# Side-chain swaps in a minibinder for a Lysinibacillus DUF4878 protein

A single histidine, carried on a strand, marks a binding site on the DUF4878 domain-containing protein of Lysinibacillus. The site also spans loops and a helical surface, and the binder is an 82-residue helical miniprotein. Nothing here is measured: the structures are computed, and every binding outcome is inferred from them.

Target sequence: MVKKLVYVAVIASLLAACEAKEPAQQPTIDADIVKTAATDFSYVANLPSEKKEHYQTFLNDGDIAVLQTFSPEEMVLIMLDLVHETRIDALYAITYQNSATPTKEKFEQQYMDLRAYDLLETHLMFRYYDQVAINEASTPDRQVVQLEISASNHNFAKTFALQRQDGIWKILLF

Starting binder: MSRDLARVLEFLRAILEDAGDDVEDEEEYERLREKLEDLEDKFDSGDYDEDELEREINELFAEIKIFLRKLAKAMVKRQRAQ

This is the structural model for those sequences.
């Protein structure tokens, strides 16, 4: 059964410190280092280094232009990262603006009232998704991204629709 | 017909362990962890009826989903209070 534990360790390497089977080999002693290790999971861990840098720039500066090369799938992953980190202003910036979308001033309240519960539940269930892919319902102007979990006979999916706006793929949250 | 019970157990372990960072109901969390450990031990022993173990895993899966829904509600309440 070592292979199953190794597989779990591979999944847990997205969250390197969370798996009980990953012993503290050599504690680095620094509280900041321990804190970083304890929160290793990241939806963006597998992005190319350039895109991680662009995402960090977006988080720091609010510049959505750096996200122009992000695919719809990557935008859904960063949306879930923002949900996990509770970065509501950044969520607003990547939310598609139409008549159903709250104004910037009302966004936090309406997000908390209408979307936060569902998205946090999605985060808790789908952080170890098996696949993120474009759904067949997609068109060039409207992409539908599907997150899937396939665990034996248990299959779950969540979908998100995206449309281009301001040069990036934005999520239709409302 | 792929009954990859190892895959389901690995998935349940991953989502349950990660939920620990946000837990408020420590008693229920520990109860679920103990049940998962018992099923993992049974699976690793190789001494089990596959249909019965699958049923037990499915029941635990349902319990964990309910637990995660409650946790999501608690997380929203904490975020509103900030």

Binder helix 1 initially lies against target Y128, D130 and I149 to H154. Helix 3 runs from target H154 past M125 and Y117 to M112 and T86. All swaps are in the binder, and each variant is built on the running best and compared with it.

## V8H + D44L + N58R + V76F

This variant is predicted to weaken binding greatly, and it has no reliable pose. In the running best, V8 rests on target A151, S152 and H154, N58 hydrogen-bonds to target H154, and V76 meets target A116 and Y117. All three become larger, so crowding is a possible cause. D44 has no lasting target contact.

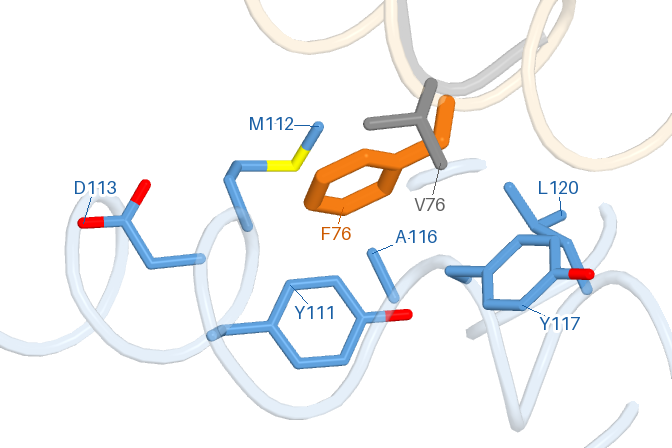
V76F, laid onto the earlier pose near target A116, Y117 and L120, with the old side chain gray, the new one orange and target residues blue. Each close-up shows one of several predicted models, with close polar atoms joined by dashes; a bond that most other predictions lack is treated as absent in the text.

## E10R + E17D + F43L + N58S

Predicted binding is reduced. Serine 58 keeps the hydrogen bond to target H154 but no longer packs against it, and the other swaps lie off the interface. The binder also moves, costing R7 its salt bridge to target D130 and its contact with A151, which may matter more than the serine itself.

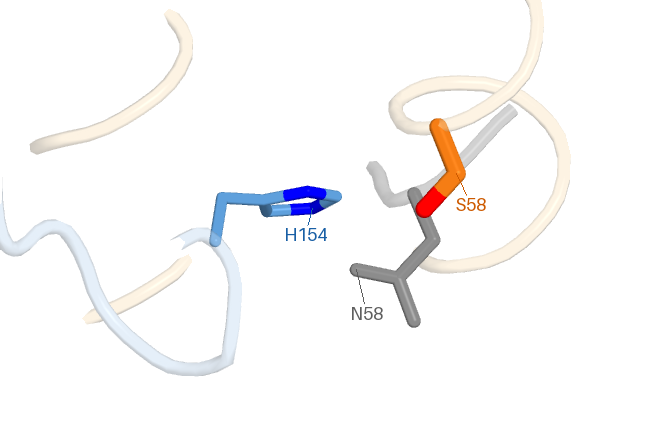
N58S beside target H154.

## R7D + A14T + D21S + M75L

Predicted binding falls sharply. Aspartate at 7 loses the arginine's contacts with target D130 and A151, and like charges may repel here. Leucine 75 keeps target L124 but loses L120. Threonine 14 still meets target Y128, while position 21 gives up only a faint touch on target A38.

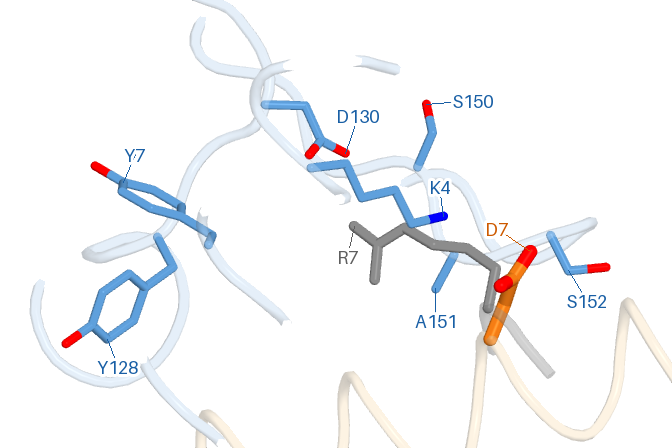
R7D near target D130, A151 and S152.

## F11L + D18S + A72V + Q79E

Predicted binding is essentially unchanged. Serine 18 loses the aspartate's salt bridge to target R127 and hydrogen bond to Y128, resting instead on L124 and R127. Glutamate 79 drops the hydrogen bond to target T86, so these polar links appear dispensable. Leucine 11 trades target M125 for A151, and valine 72 keeps the alanine's partners.

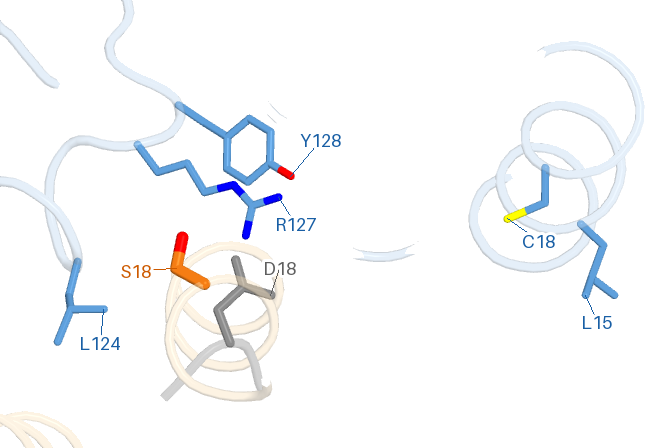
D18S near target L124, R127 and Y128.

## R3Q + D44L + N58Q + L71M

A large reduction in binding is predicted. Glutamine 58 touches target H154 without hydrogen-bonding to it, and binder F61 slips off that histidine. Methionine 71 only grazes target L124, where leucine packed, so helix 3 seems to loosen in two places. Position 3 loses a marginal contact with target S152, and 44 remains off the interface.

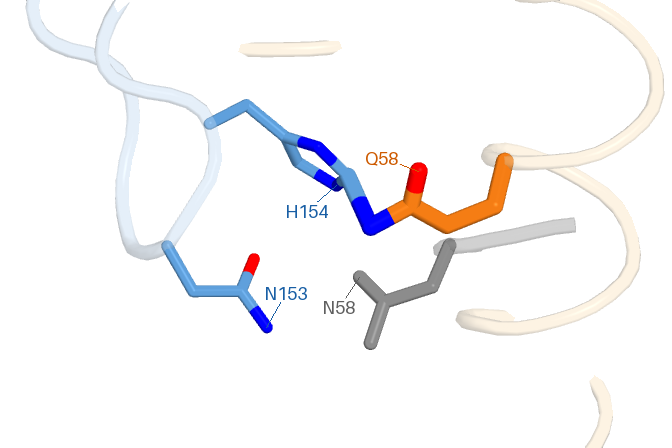
N58Q beside target N153 and H154.

## E10Y + D21V + Q79N + R80Y

These swaps are predicted to weaken binding substantially. R80 pairs with target D113 and hydrogen-bonds to the backbone of M112, whereas the uncharged tyrosine only packs on M112. The shorter asparagine 79 keeps target T86 but loses M112, suggesting a poorer hold at the end of helix 3. Tyrosine 10 finds target I29, and valine 21 has no steady partner.

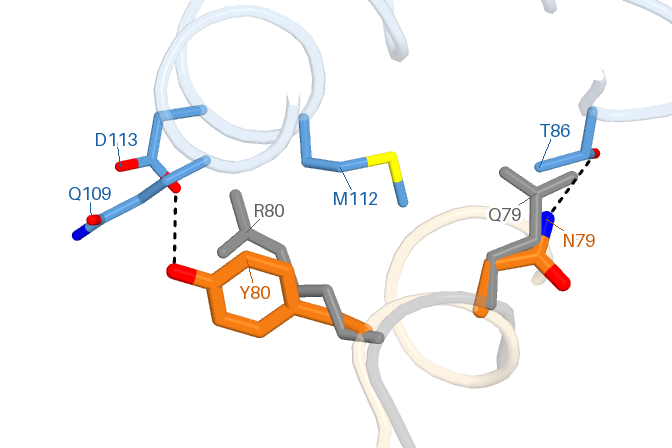
R80Y and Q79N near target T86, M112 and D113, with the old binder laid onto the new pose.

## A6M + A14N + L71E + Q79V

Predicted binding is much reduced. Glutamate 71 hardly reaches target L124, and a charge is probably a poor partner for that hydrophobic side chain. Valine 79 stays on target T86 and M112 but cannot form glutamine's hydrogen bond. Asparagine 14 still meets target Y128, and methionine 6 adds no lasting contact.

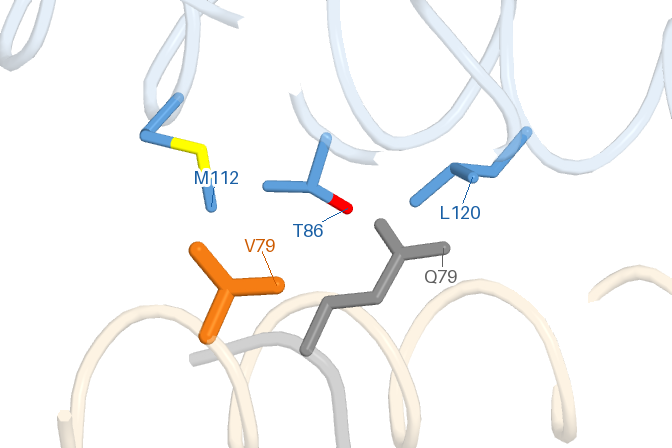
Q79V near target T86, M112 and L120.

## F11K + F43A + D44E + Q79L

The prediction shows no real change in binding. Lysine 11 keeps target I149 and forms a salt bridge to D130, so this position can take a positive charge. Leucine 79 packs on target T86 and M112, while 43 and 44 stay off the interface. As the pose shifts, binder E54 gains target S152 but V8 loses S152 and H154, and the changes may cancel.

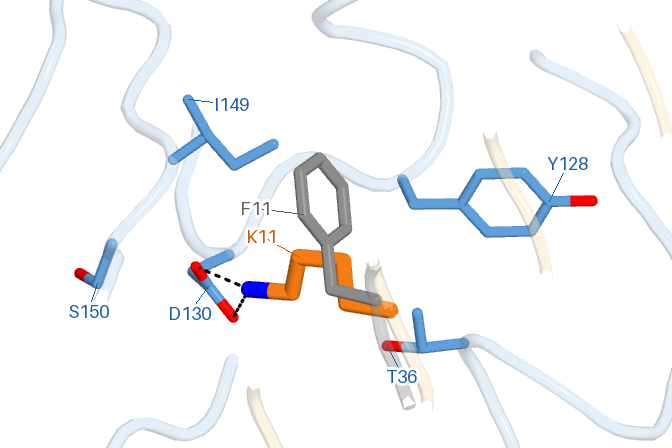
F11K near target D130 and I149, with the old binder laid onto the new pose.

## E10Q + E17K + R69G + A72G

Predicted binding drops steeply, and the binder cannot be placed with confidence. The glycines remove the salt bridge from R69 to target E121 and the methyl group that A72 sets against target Y117, L120 and E121. They may also destabilize helix 3. Neither E10 nor E17 has a steady partner to lose.

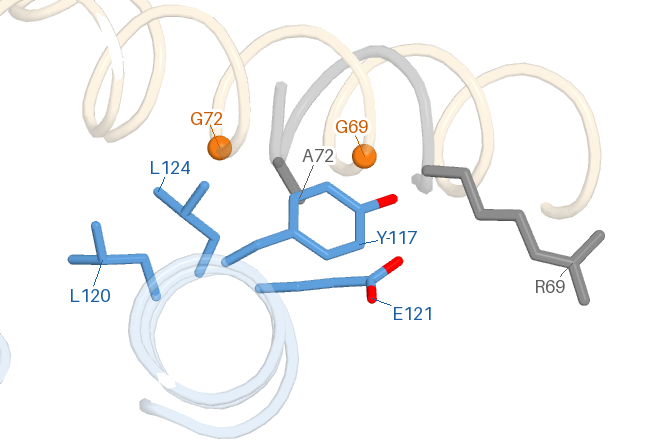
A72G and R69G near target Y117, L120, E121 and L124.

## A6Q + V8M + E10Y + I15L

This combination is predicted to weaken binding. Methionine 8 keeps only target A151 of the valine's partners, and binder R7 loses target D130 and A151, as though extra bulk displaces helix 1. Leucine 15 settles on target M125, tyrosine 10 brushes the target's N-terminal region, and glutamine 6 makes no steady contact.

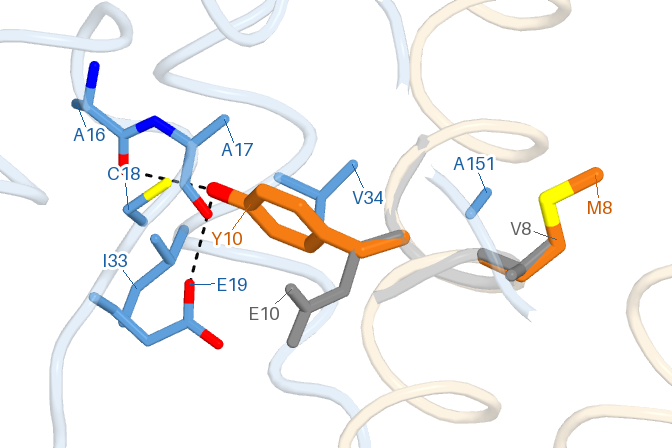
V8M and E10Y near target A151, E19, I33 and V34, with the old binder laid onto the new pose.

## R7K + R13Q + R69K + A72E

Binding is predicted to be far weaker, with no dependable pose. Glutamate 72 brings a negative charge to a spot facing target L120 and E121, a plausible source of repulsion. The lysines preserve charge but may not reproduce the arginines' salt bridges to target D130 and E121. R13 lies outside the interface.

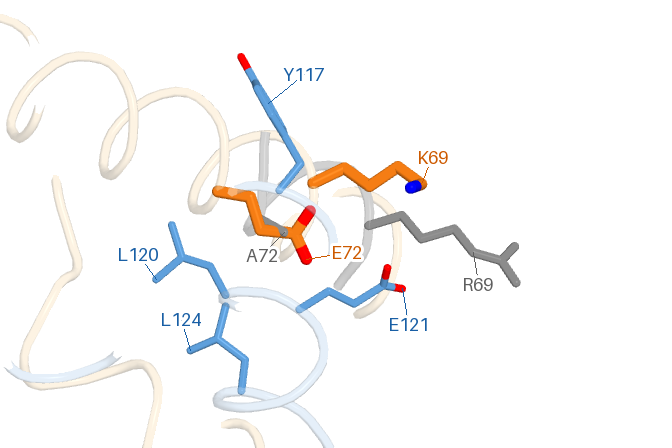
A72E and R69K near target Y117, L120, E121 and L124.

## V8F + E10Y + L71Y + R80Q

Predicted binding is strongly reduced. Phenylalanine 8 keeps target A151 and reaches F156 but leaves S152 and H154. Glutamine 80 offers target D113 a hydrogen bond in place of a salt bridge. Tyrosine 71 meets target L124 while binder L68 loses it, hinting that the rings disturb the fit. Tyrosine 10 has no stable partner.

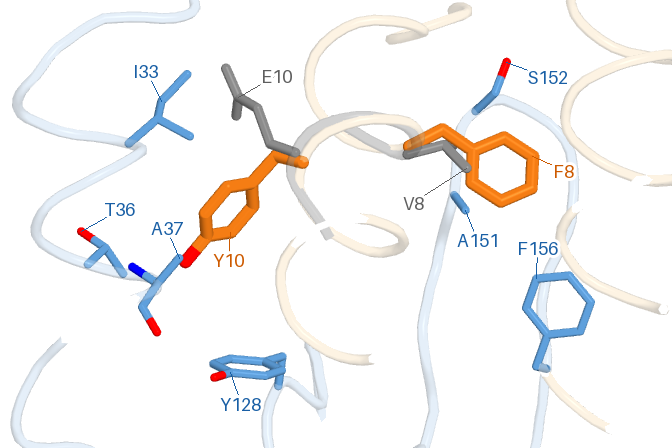
V8F and E10Y, with target A151, S152, F156 and I33 drawn and the old binder laid onto the new pose.

## A14N + N58S + L68F + Q79M

Predicted binding is improved, and this variant becomes the running best. Phenylalanine 68 presents a broader surface to target L124 and M125. Methionine 79 gives up the hydrogen bond to target T86 but packs on T86, Y111 and M112. Asparagine 14 stays on target Y128, and serine 58 lets go of target H154. Better hydrophobic packing is a reasonable explanation, although no swap is isolated.

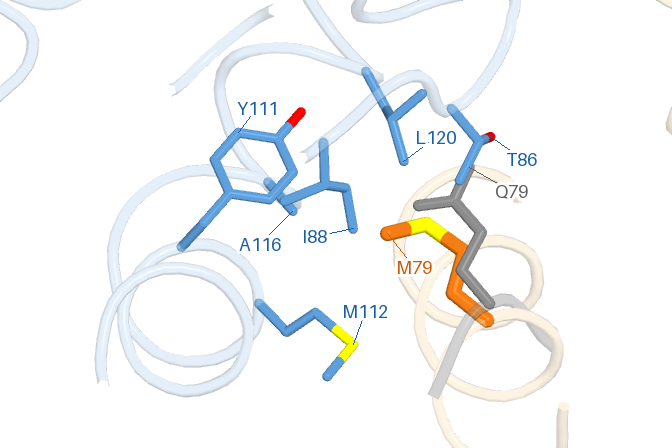
Q79M near target T86, Y111 and M112, with the old binder laid onto the new pose.

## V8S + F11R + D18A + A62I

These swaps are predicted to strengthen binding, and all are carried forward. Arginine 11 keeps target I149, pairs with D130 and hydrogen-bonds to the backbones of Y128 and S150, none of which a phenylalanine ring can do beyond the packing. Serine 8 adds a hydrogen bond to the backbone of target S152, and isoleucine 62 newly contacts target H154. Alanine 18 still rests on target R127 and Y128 without the aspartate's hydrogen bonds. The new polar network probably contributes, as may added contacts from binder L12, E54 and I57.

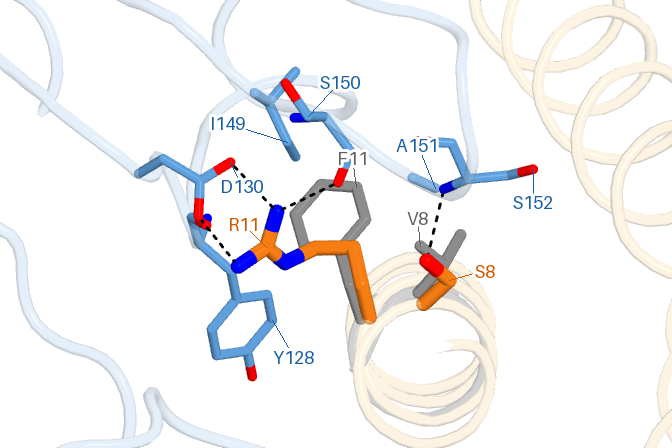
F11R and V8S near target Y128, D130, I149, S150 and S152, with the old binder laid onto the new pose.

## E17Q + R69Y + L71F + R80G

Predicted binding is reduced, so the running best stands. Tyrosine 69 touches target E121 without a salt bridge, and glycine 80 loses target M112 and D113 altogether. Removing these charge pairs is the likeliest cause, since phenylalanine 71 keeps target L124 and position 17 stays off the interface.

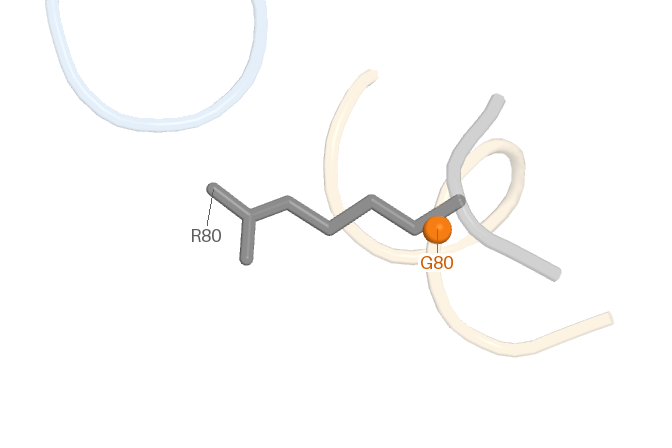
R80G, with the old binder laid onto the new pose and no target residue close enough to be drawn.

## What the predictions favor

The best design carries A14N + N58S + L68F + Q79M and V8S + F11R + D18A + A62I. Its interface is modelled with confidence, and its predicted binding is greatly improved over the start.

Final binder: MSRDLARSLERLRNILEAAGDDVEDEEEYERLREKLEDLEDKFDSGDYDEDELEREISELFIEIKIFFRKLAKAMVKRMRAQ

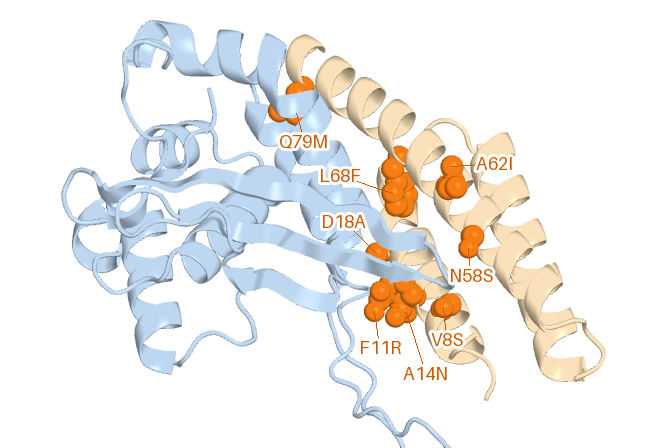
The final complex, with the target pale blue, the binder pale orange and side chains that differ from the start as orange spheres.

Because swaps come in groups, each preference is an inference. On helix 1, the predictions favor a small polar residue at 8, beside the backbone of target S152, and arginine at 11, reaching target D130 and the nearby backbone. Position 18 needs no charge.

On helix 3, they favor hydrophobic side chains: F61 and I62 at target H154, F68 and L71 at target L124, M75 and V76 at target L120 and Y117, and M79 at target M112. Position 72 suits alanine or valine. Arginines at 69 and 80 complement target E121 and D113.

The predictions disfavor bulk at 8, acidic residues at 7, 71 or 72, glycine in helix 3, and replacing R69 or R80.